The target is the bacterial protein Cpp4: MRTEYKHNPPIPYSLHDMRVKKIIIQDQTIALEFEDGYEKLTEPFEQVEGNITIEGVDFDCTCVMLQSKWGNYGKFNGEKLELEHFIKRYKNYSFEIVNELYGYNQVLYSGYLSILETEDLVQMDISIYFTGKIIYDTKE

The starting design is a 93-residue minibinder: GTIKVRILVDKTKKGITVWVIATTEVGGQTQVNAVTMPVDLDKLRAAMREELPELTDEQIEEIAEIVAEEEAEMLADPDKGFSQVNLLFPRPN

Structure prediction before any mutation:
């Protein structure tokens, strides 16, 4: 049985409107490198430089989902990529996180991929299945 | 106002899972509620009823029927591994 996580957990940081510039796979981890870090949800409330590491990732249950640029409602024939293939295909981008959604052993980062050469925005979701921890590596 | 619903159905080696993500505007603020689970239509209906209170029973049934159809297509077609359906519902009066 799998329990869905409805509310924001007591996470000390918000990724809303923050931008990921690089995603790195190493063994069973994913590292997200942020352009400008993320927001503290504890006093003092401020943006801090930092990255995220997610441990215990199952890459067979992890993917990137790209929606077609047009047609915001209805059924979409977008593209599902393995994370490794996304990383190989896209080198110069900014992924703005709009929503972070947490399930049991899952996180979905929803937002917009900006391809820096073309000015296009593509709706993108990163779905990560993981059994380890999400680690917020801040520079303090 | 409106309710925007994203349905994501994903087939992996471990099975077929679903995200149902409901987004609304409440008092000028965006509210996002979601459920995720392996596809089991009775459990999904119950989870949406509990966790997506903005949805009517009729809307919940429509979502469940879409999930059932997408799951059936994925089981019948080995090359179909992902489906996304976006819906726009009016808020109930």
């Amino acid at each position: 049985m799998r329990t869905e996580y409805k509310h924001n957990p007591p996470i000390p940081y918000s990724l809303h409107d923050m931008r990921v510039k690089k995603i790195i796979i190493q063994d069973q981890t994913i590292a997200l490198e942020f352009e400008d870090g993320y927001e503290k949800l504890t006093e003092p409330f401020e943006q801090v430089e930092g990255n995220i590491t997610i441990e215990g990732v199952d890459f067979d249950c992890t993917c990137v989902m790209l929606q077609s640029k047009w047609g915001n409602y209805g059924k979409f024939n977008g593209e599902k990529l393995e994370l490794e293939h996304f990383i190989k295909r896209y080198k110069n981008y900014s992924f703005e996180i709009v929503n972070e959604l947490y399930g049991y052993n899952q996180v979905l980062y929803s937002g917009y991929l900006s391809i820096l050469e073309t000015e296009d925005l593509v709706q993108m979701d990163i779905s990560i299945y993981f059994t380890g921890k999400i680690i917020y590596d801040t520079k303090e | 106002g409106t309710i925007k619903v994203r349905i994501l159905v994903d087939k992996t080696k471990k099975g077929i899972t679903v995200w149902v993500i409901a987004t609304t505007e409440v008092g000028g603020q965006t509210q996002v509620n979601a459920v995720t689970m392996p596809v089991d239509l009775d459990k999904l209906r119950a989870a949406m009823r509990e966790e997506l209170p903005e949805l009517t029973d009729e809307q919940i049934e429509e979502i469940a029927e879409i999930v059932a159809e997408e799951e059936a297509e994925m089981l019948a077609d080995p090359d179909k591994g992902f489906s996304q359906v976006n819906l726009l519902f009016p808020r109930p009066n």

The site on Cpp4 is a set of strands and their neighboring loops. The strands present nonpolar side chains such as Met65, Leu101 and Leu108 among polar ones such as Gln67, Lys80, Gln106 and Asp125. The loops contribute Asp58, Asp60, Tyr104 and the stretch from Asn72 to Asn77.

Every structure and every shift in binding here is computed, not measured. Each mutant is built on the best design so far, called the parent, and compared with it.

Is there any binding benefit from D10N?

Prediction: yes, there is a benefit. On the binder's first strand, Asp10 forms a salt bridge with target Lys80, and Asn10 replaces it with a hydrogen bond. Binder Thr36 and Pro38 also gain contacts with target Gly103 and Tyr104. A neutral polar group seems sufficient here, though the gain may come from those other contacts. D10N is carried forward.

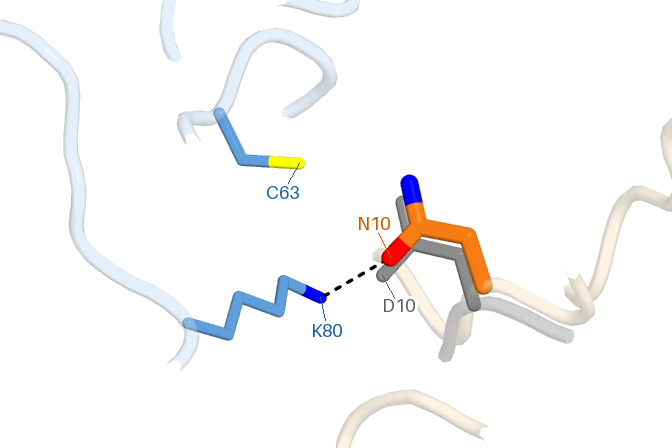
D10N near target Cys63 and Lys80, with the old side chain in gray, the new one in orange and target residues in blue. These views use one predicted model apiece and draw its polar contacts as dashes; the description keeps to bonds found in a majority of the models.

Does the A46V mutant outperform the parent?

Prediction: no, they perform alike. Position 46 is in the binder's first helix, where neither alanine nor the bulkier valine makes steady contact with Cpp4. Ala46 stays.

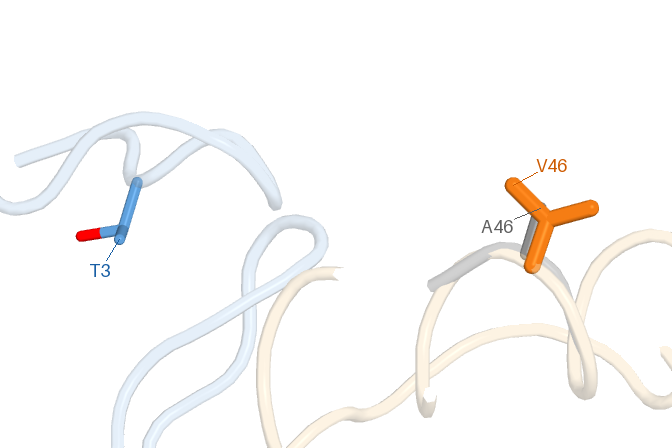
A46V with target Thr3.

Is the M37A mutant a stronger binder?

Prediction: no, it binds about as well. Met37, on the binder's third strand, only grazes target Glu4 and Tyr104. Alanine has no lasting contact, and neighboring Pro38 loses Tyr104, so these contacts appear dispensable. The parent keeps Met37.

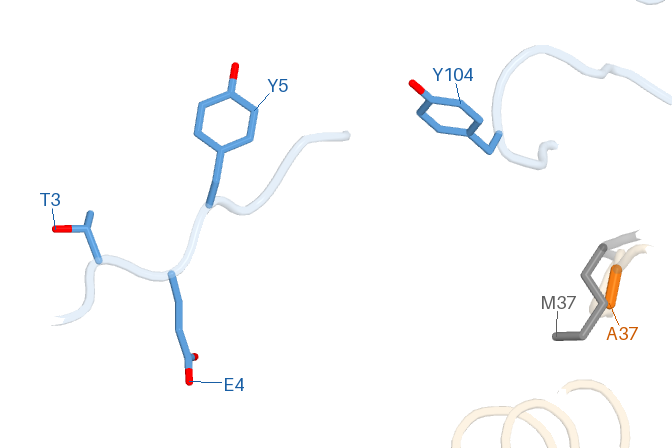
M37A with target Thr3, Glu4, Tyr5 and Tyr104.

What happens to binding with L8Y?

Prediction: binding decreases. Leu8, on the binder's first strand, brushes target Leu108 and Asp125. Tyrosine packs against Met65 and Asp125 and hydrogen bonds to Gln67 and Asp125. Other contacts shift too: among them, binder Trp19 loses target Tyr102, and binder Gly81 loses a backbone hydrogen bond to target Lys80. The larger ring may win its contacts at its neighbors' expense, and Leu8 stays.

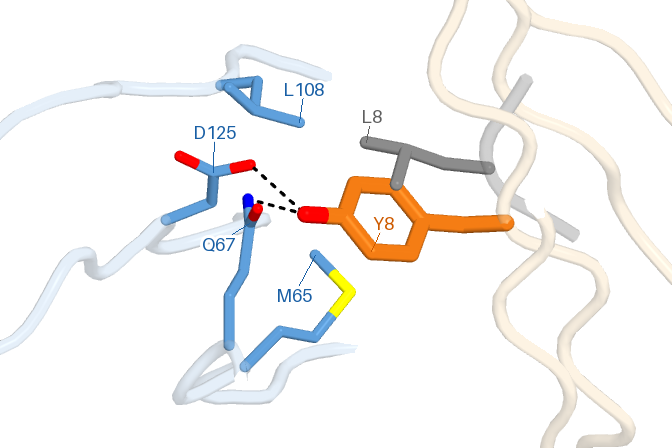
L8Y with target Met65, Gln67, Leu108 and Asp125.

Relative to the parent, is F82W a tighter or a looser binder?

Prediction: tighter. Phe82, on the binder's fourth strand, lies against target Met65, Gln67, Gly78, Glu79 and Lys80. Tryptophan keeps Met65, Gly78 and Lys80 and adds Asn77, while binder Gln84 stops packing on Gln67. The contacts alone don't explain the gain, but the broader ring plausibly covers this surface better. F82W joins the parent.

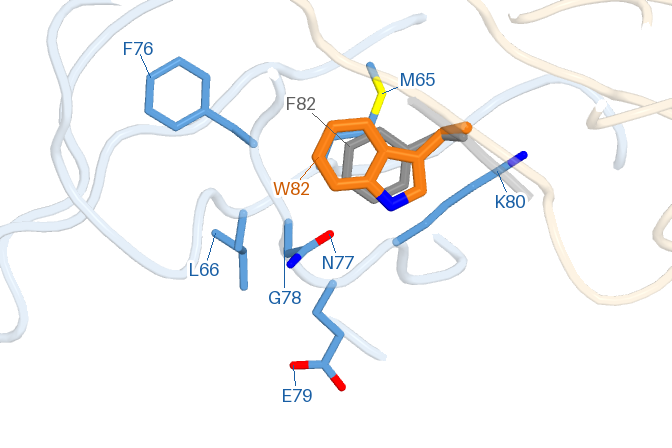
F82W with target Met65, Asn77, Gly78, Glu79 and Lys80.

Does W19I/T36Y reduce binding or raise it?

Prediction: it reduces binding sharply. Trp19, on the binder's second strand, spans target Leu101, Tyr102 and Leu108, whereas isoleucine reaches only Leu108. On the third strand, Tyr36 keeps threonine's hydrogen bond to target Gln106 but packs on that residue instead of Gly103. Lost nonpolar coverage is a plausible cause, though the two changes can't be separated. Neither is kept.

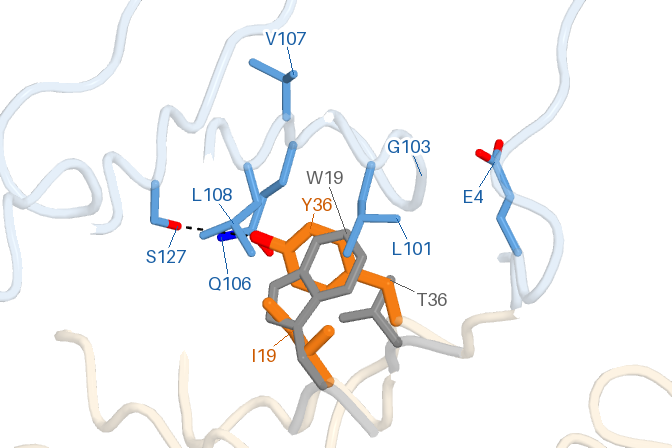
W19I/T36Y with target Leu101, Gly103, Gln106 and Leu108.

Does W19F bring any binding benefit?

Prediction: no benefit, no harm. Phenylalanine gives up target Tyr102 but still bridges Leu101 and Leu108, and binder Leu8 and Asn10 pick up contacts with target Met65. A smaller aromatic ring appears adequate when it covers both leucines. Trp19 remains.

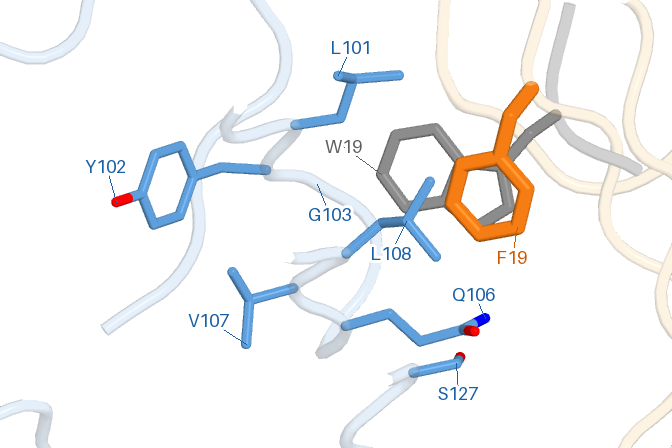
W19F with target Leu101, Tyr102, Gln106 and Leu108.

Does the E73A mutant outperform the parent?

Prediction: no, the two are comparable. Alanine removes the salt bridge between Glu73, in the binder's second helix, and target Lys75. Such pairs often contribute little when water competes for both charges, which may apply here. The parent is unchanged.

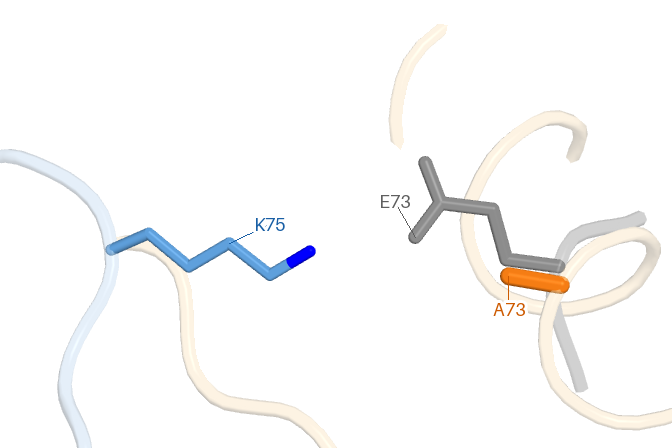
E73A with target Lys75.

Is the T17L mutant a stronger binder?

Prediction: yes, stronger. Thr17, on the binder's second strand, hardly reaches target Gln106. Leucine packs against target Tyr104, and binder Trp19 gains contact with Gln106. A longer nonpolar side chain likely suits the tyrosine ring, extending the hydrophobic patch. T17L is carried forward.

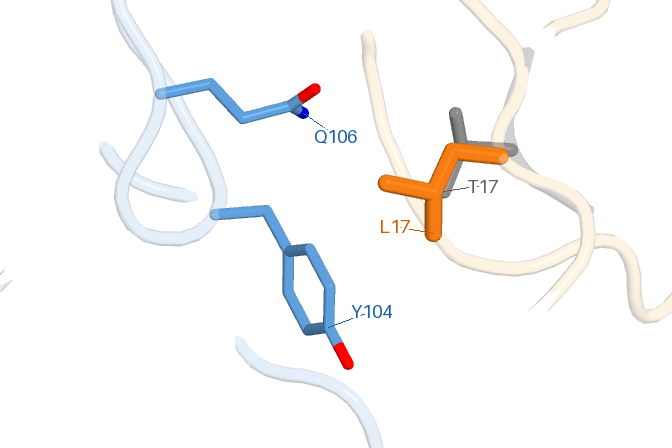
T17L with target Tyr104 and Gln106.

What does N86A do to binding?

Prediction: binding stays put. Like asparagine, alanine at this spot on the binder's fourth strand packs on target Tyr73 and Phe76 and pairs backbone to backbone with Gly74. The side-chain amide therefore seems unnecessary. Asn86 is retained.

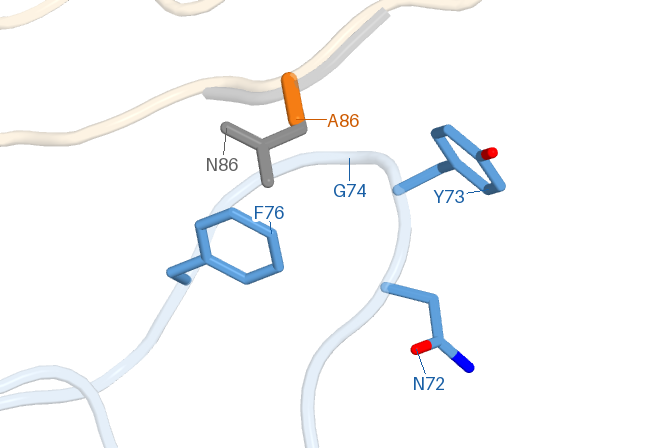
N86A with target Asn72, Tyr73, Gly74 and Phe76.

Is N93H tighter or looser than the parent?

Prediction: neither, as its affinity roughly matches. This is the binder's last residue, and it has no steady contact with Cpp4 as asparagine or histidine. The change is not adopted.

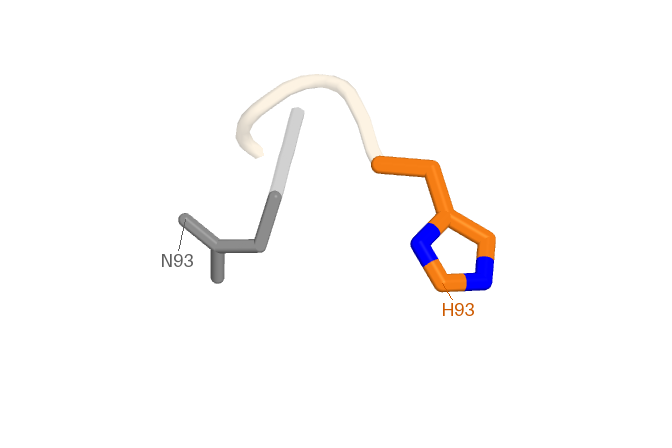
N93H, with no target residue close enough to be drawn.

Does N10K reduce binding or increase it?

Prediction: it reduces binding by a large margin. Lysine gives up asparagine's hydrogen bond to target Lys80, instead packing on Cys63 and hydrogen bonding to Ser127 and the Cys61 backbone. Binder Leu17 loses target Tyr104, and binder Gly81 loses its backbone bond to target Lys80. Aspartate and asparagine can both accept a hydrogen bond from that lysine, whereas another lysine probably repels it. Asn10 stays.

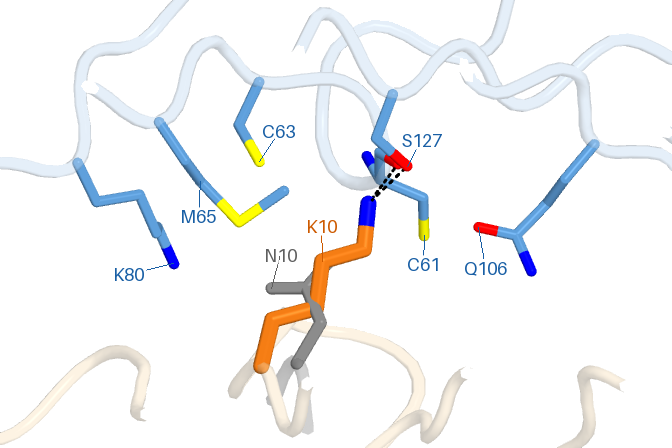
N10K with target Cys61, Cys63, Lys80 and Ser127.

Is there any binding benefit from V85T?

Prediction: no benefit, but no harm either. Val85, on the binder's fourth strand, rests against target Lys75. Threonine only skims Gly74 and Lys75, but its similar size and branched shape may make it an adequate stand-in. The parent keeps valine.

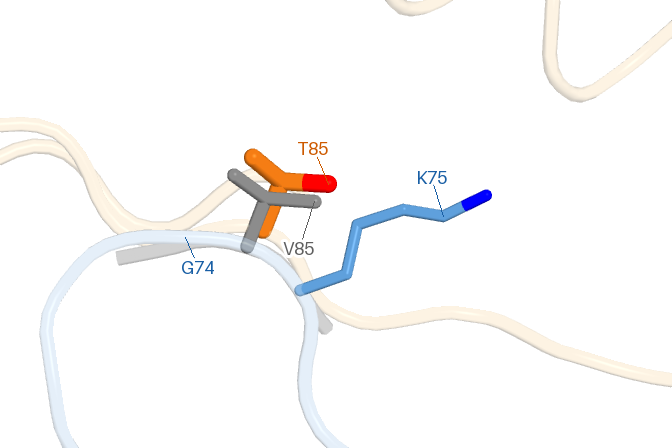
V85T with target Gly74 and Lys75.

Does the E70D/N86D mutant outperform the parent?

Prediction: no, they perform about equally. In the binder's second helix, the shorter Asp70 loses glutamate's salt bridge and makes only glancing contact with target Lys75. Asp86 preserves the packing on target Tyr73 and Phe76 and the backbone bond to Gly74. This fits the earlier tolerance at position 86, although offsetting effects can't be excluded. Neither change is kept.

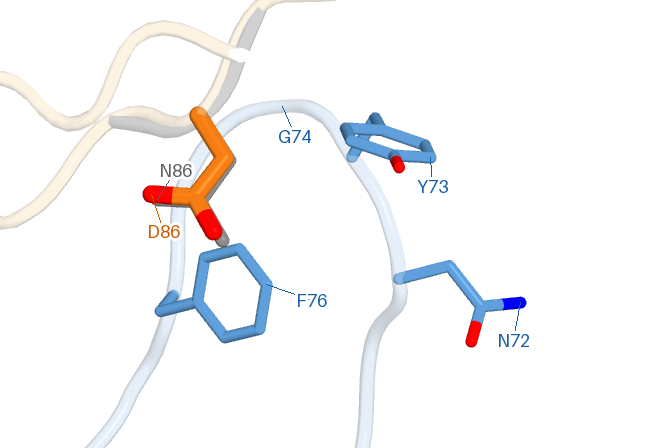
N86D with target Asn72, Tyr73, Gly74 and Phe76.

Is the K80L/S83T mutant a stronger binder?

Prediction: yes, it is stronger. The binder's own Lys80 sits in a loop near the like charge of target Lys75, and leucine removes that charge and packs on target Asn77. On the fourth strand, Ser83 has no steady contact, while threonine lightly touches target Phe76. Binder Trp82 also gains hydrogen bonds to the backbone of target Gly78 and Glu79. Relief of repulsion may help, but neither change is tested alone. Both enter the parent.

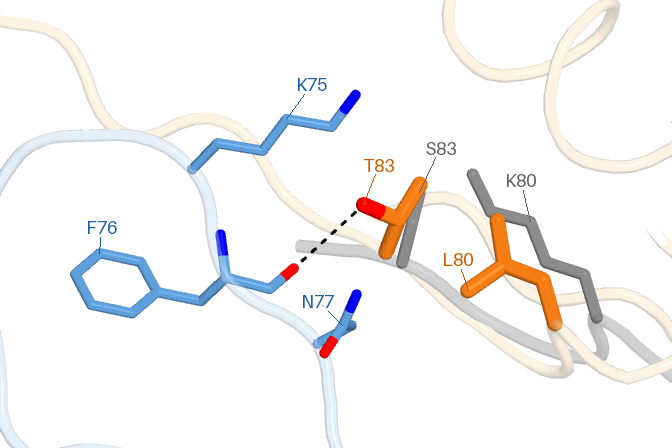
K80L/S83T with target Lys75, Phe76 and Asn77.

What happens to binding with W82L?

Prediction: binding decreases. Leucine still reaches target Met65 and Lys80, but loses tryptophan's packing on Gln67, Asn77 and Gly78 and its hydrogen bonds to the Gly78 and Glu79 backbone. Together with F82W, this suggests that the position rewards a broad ring, perhaps helped by tryptophan's ability to donate a hydrogen bond. Trp82 stays.

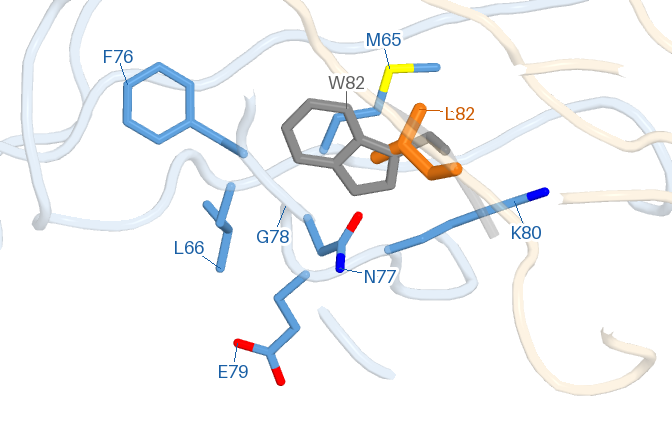
W82L with target Met65, Asn77, Gly78, Glu79 and Lys80.

Relative to the parent, does V85H bind more tightly or more loosely?

Prediction: more loosely. Histidine packs on target Lys75 as valine does, but binder Trp82 loses its bond to the target Glu79 backbone and binder Asn86 loses target Asn72. Since threonine is tolerated, bulk or shape is a likelier problem than polarity. Val85 remains.

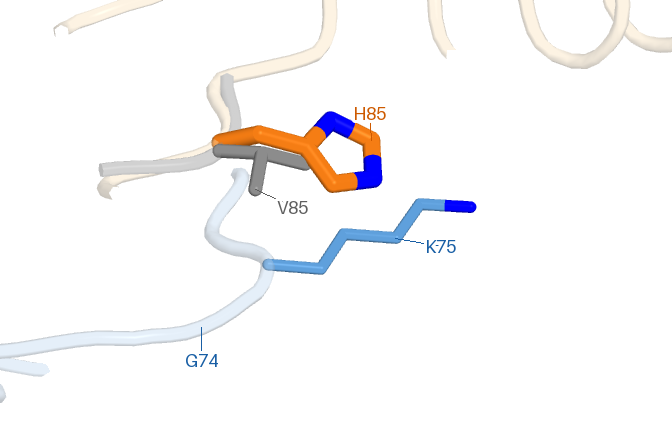
V85H with target Gly74 and Lys75.

Does I21F reduce binding or improve it?

Prediction: it reduces binding steeply. Ile21, on the binder's second strand, packs against target Leu101. Phenylalanine touches both Leu101 and Leu108, while binder Leu8 loses Leu108. The ring may crowd an already filled patch, though this small exchange of contacts hardly explains so large a drop. Ile21 is kept.

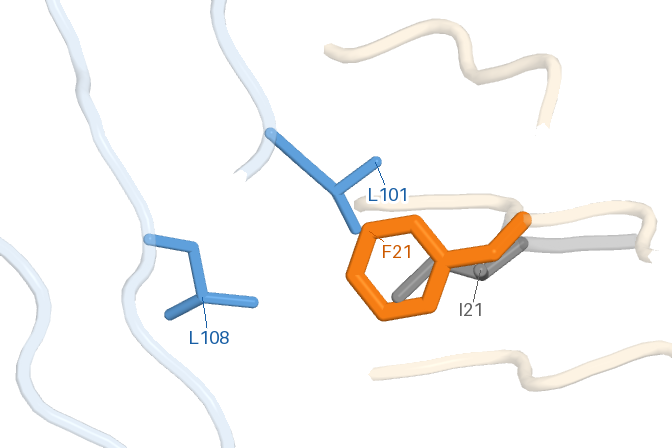
I21F with target Leu101 and Leu108.

Does W19Q offer any binding benefit?

Prediction: none, and it is a major liability. Glutamine hydrogen bonds to target Gln106 and still touches Leu108, but loses Leu101 and Tyr102. Binder Thr36 also loses its hydrogen bond to Gln106. A polar amide seems a poor substitute for a ring over this nonpolar surface. Trp19 stays.

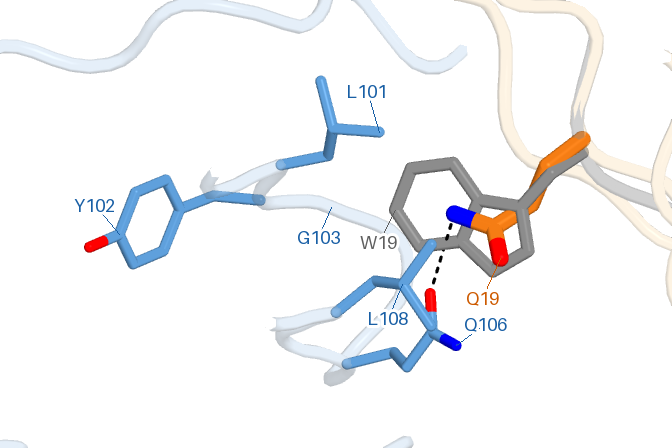
W19Q with target Leu101, Tyr102, Gln106 and Leu108.

The best design overall carries D10N/T17L/K80L/F82W/S83T. It is predicted to bind far better than the start, with a confidently modelled interface.

Its sequence is: GTIKVRILVNKTKKGILVWVIATTEVGGQTQVNAVTMPVDLDKLRAAMREELPELTDEQIEEIAEIVAEEEAEMLADPDLGWTQVNLLFPRPN

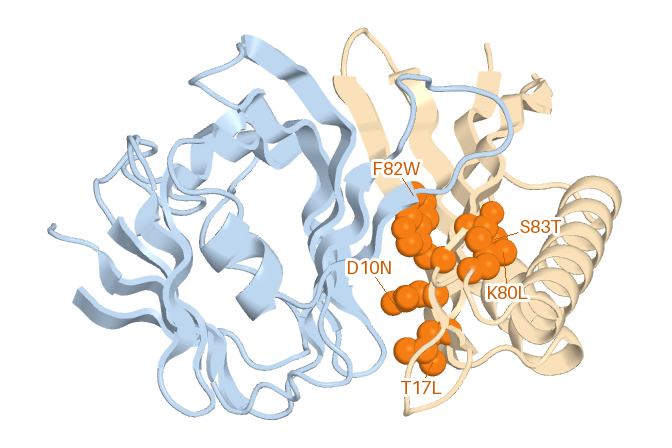
The final complex, with the target in pale blue, the binder in pale orange and side chains that differ from the start as orange spheres.

So what does Cpp4 want from a binder? The predictions favor two aromatic anchors. Binder position 19 needs a ring, tryptophan or phenylalanine, across target Leu101 and Leu108, with Ile21 beside it and Leu17 reaching target Tyr104. Position 82 does best with tryptophan, covering target Met65 and the stretch from Asn77 to Lys80.

Around these anchors, the predictions favor neutral Asn10 facing target Lys80, and Leu80 and Thr83 as a pair. Binder Gln84 and Asn86 pair their backbones with target Phe76 and Gly74, and position 86 tolerates other small side chains. Position 85 suits compact valine or threonine. The binder's salt bridge from Glu73 to target Lys75 appears optional, while those from Arg6, Lys13 and Lys14 to target Asp125, Asp60 and Asp58 persist but are untested.

The models argue against lysine at position 10, against losing the ring at 19 or 82, and against adding rings at 8, 21 or 85, even where the larger side chain makes new contacts of its own.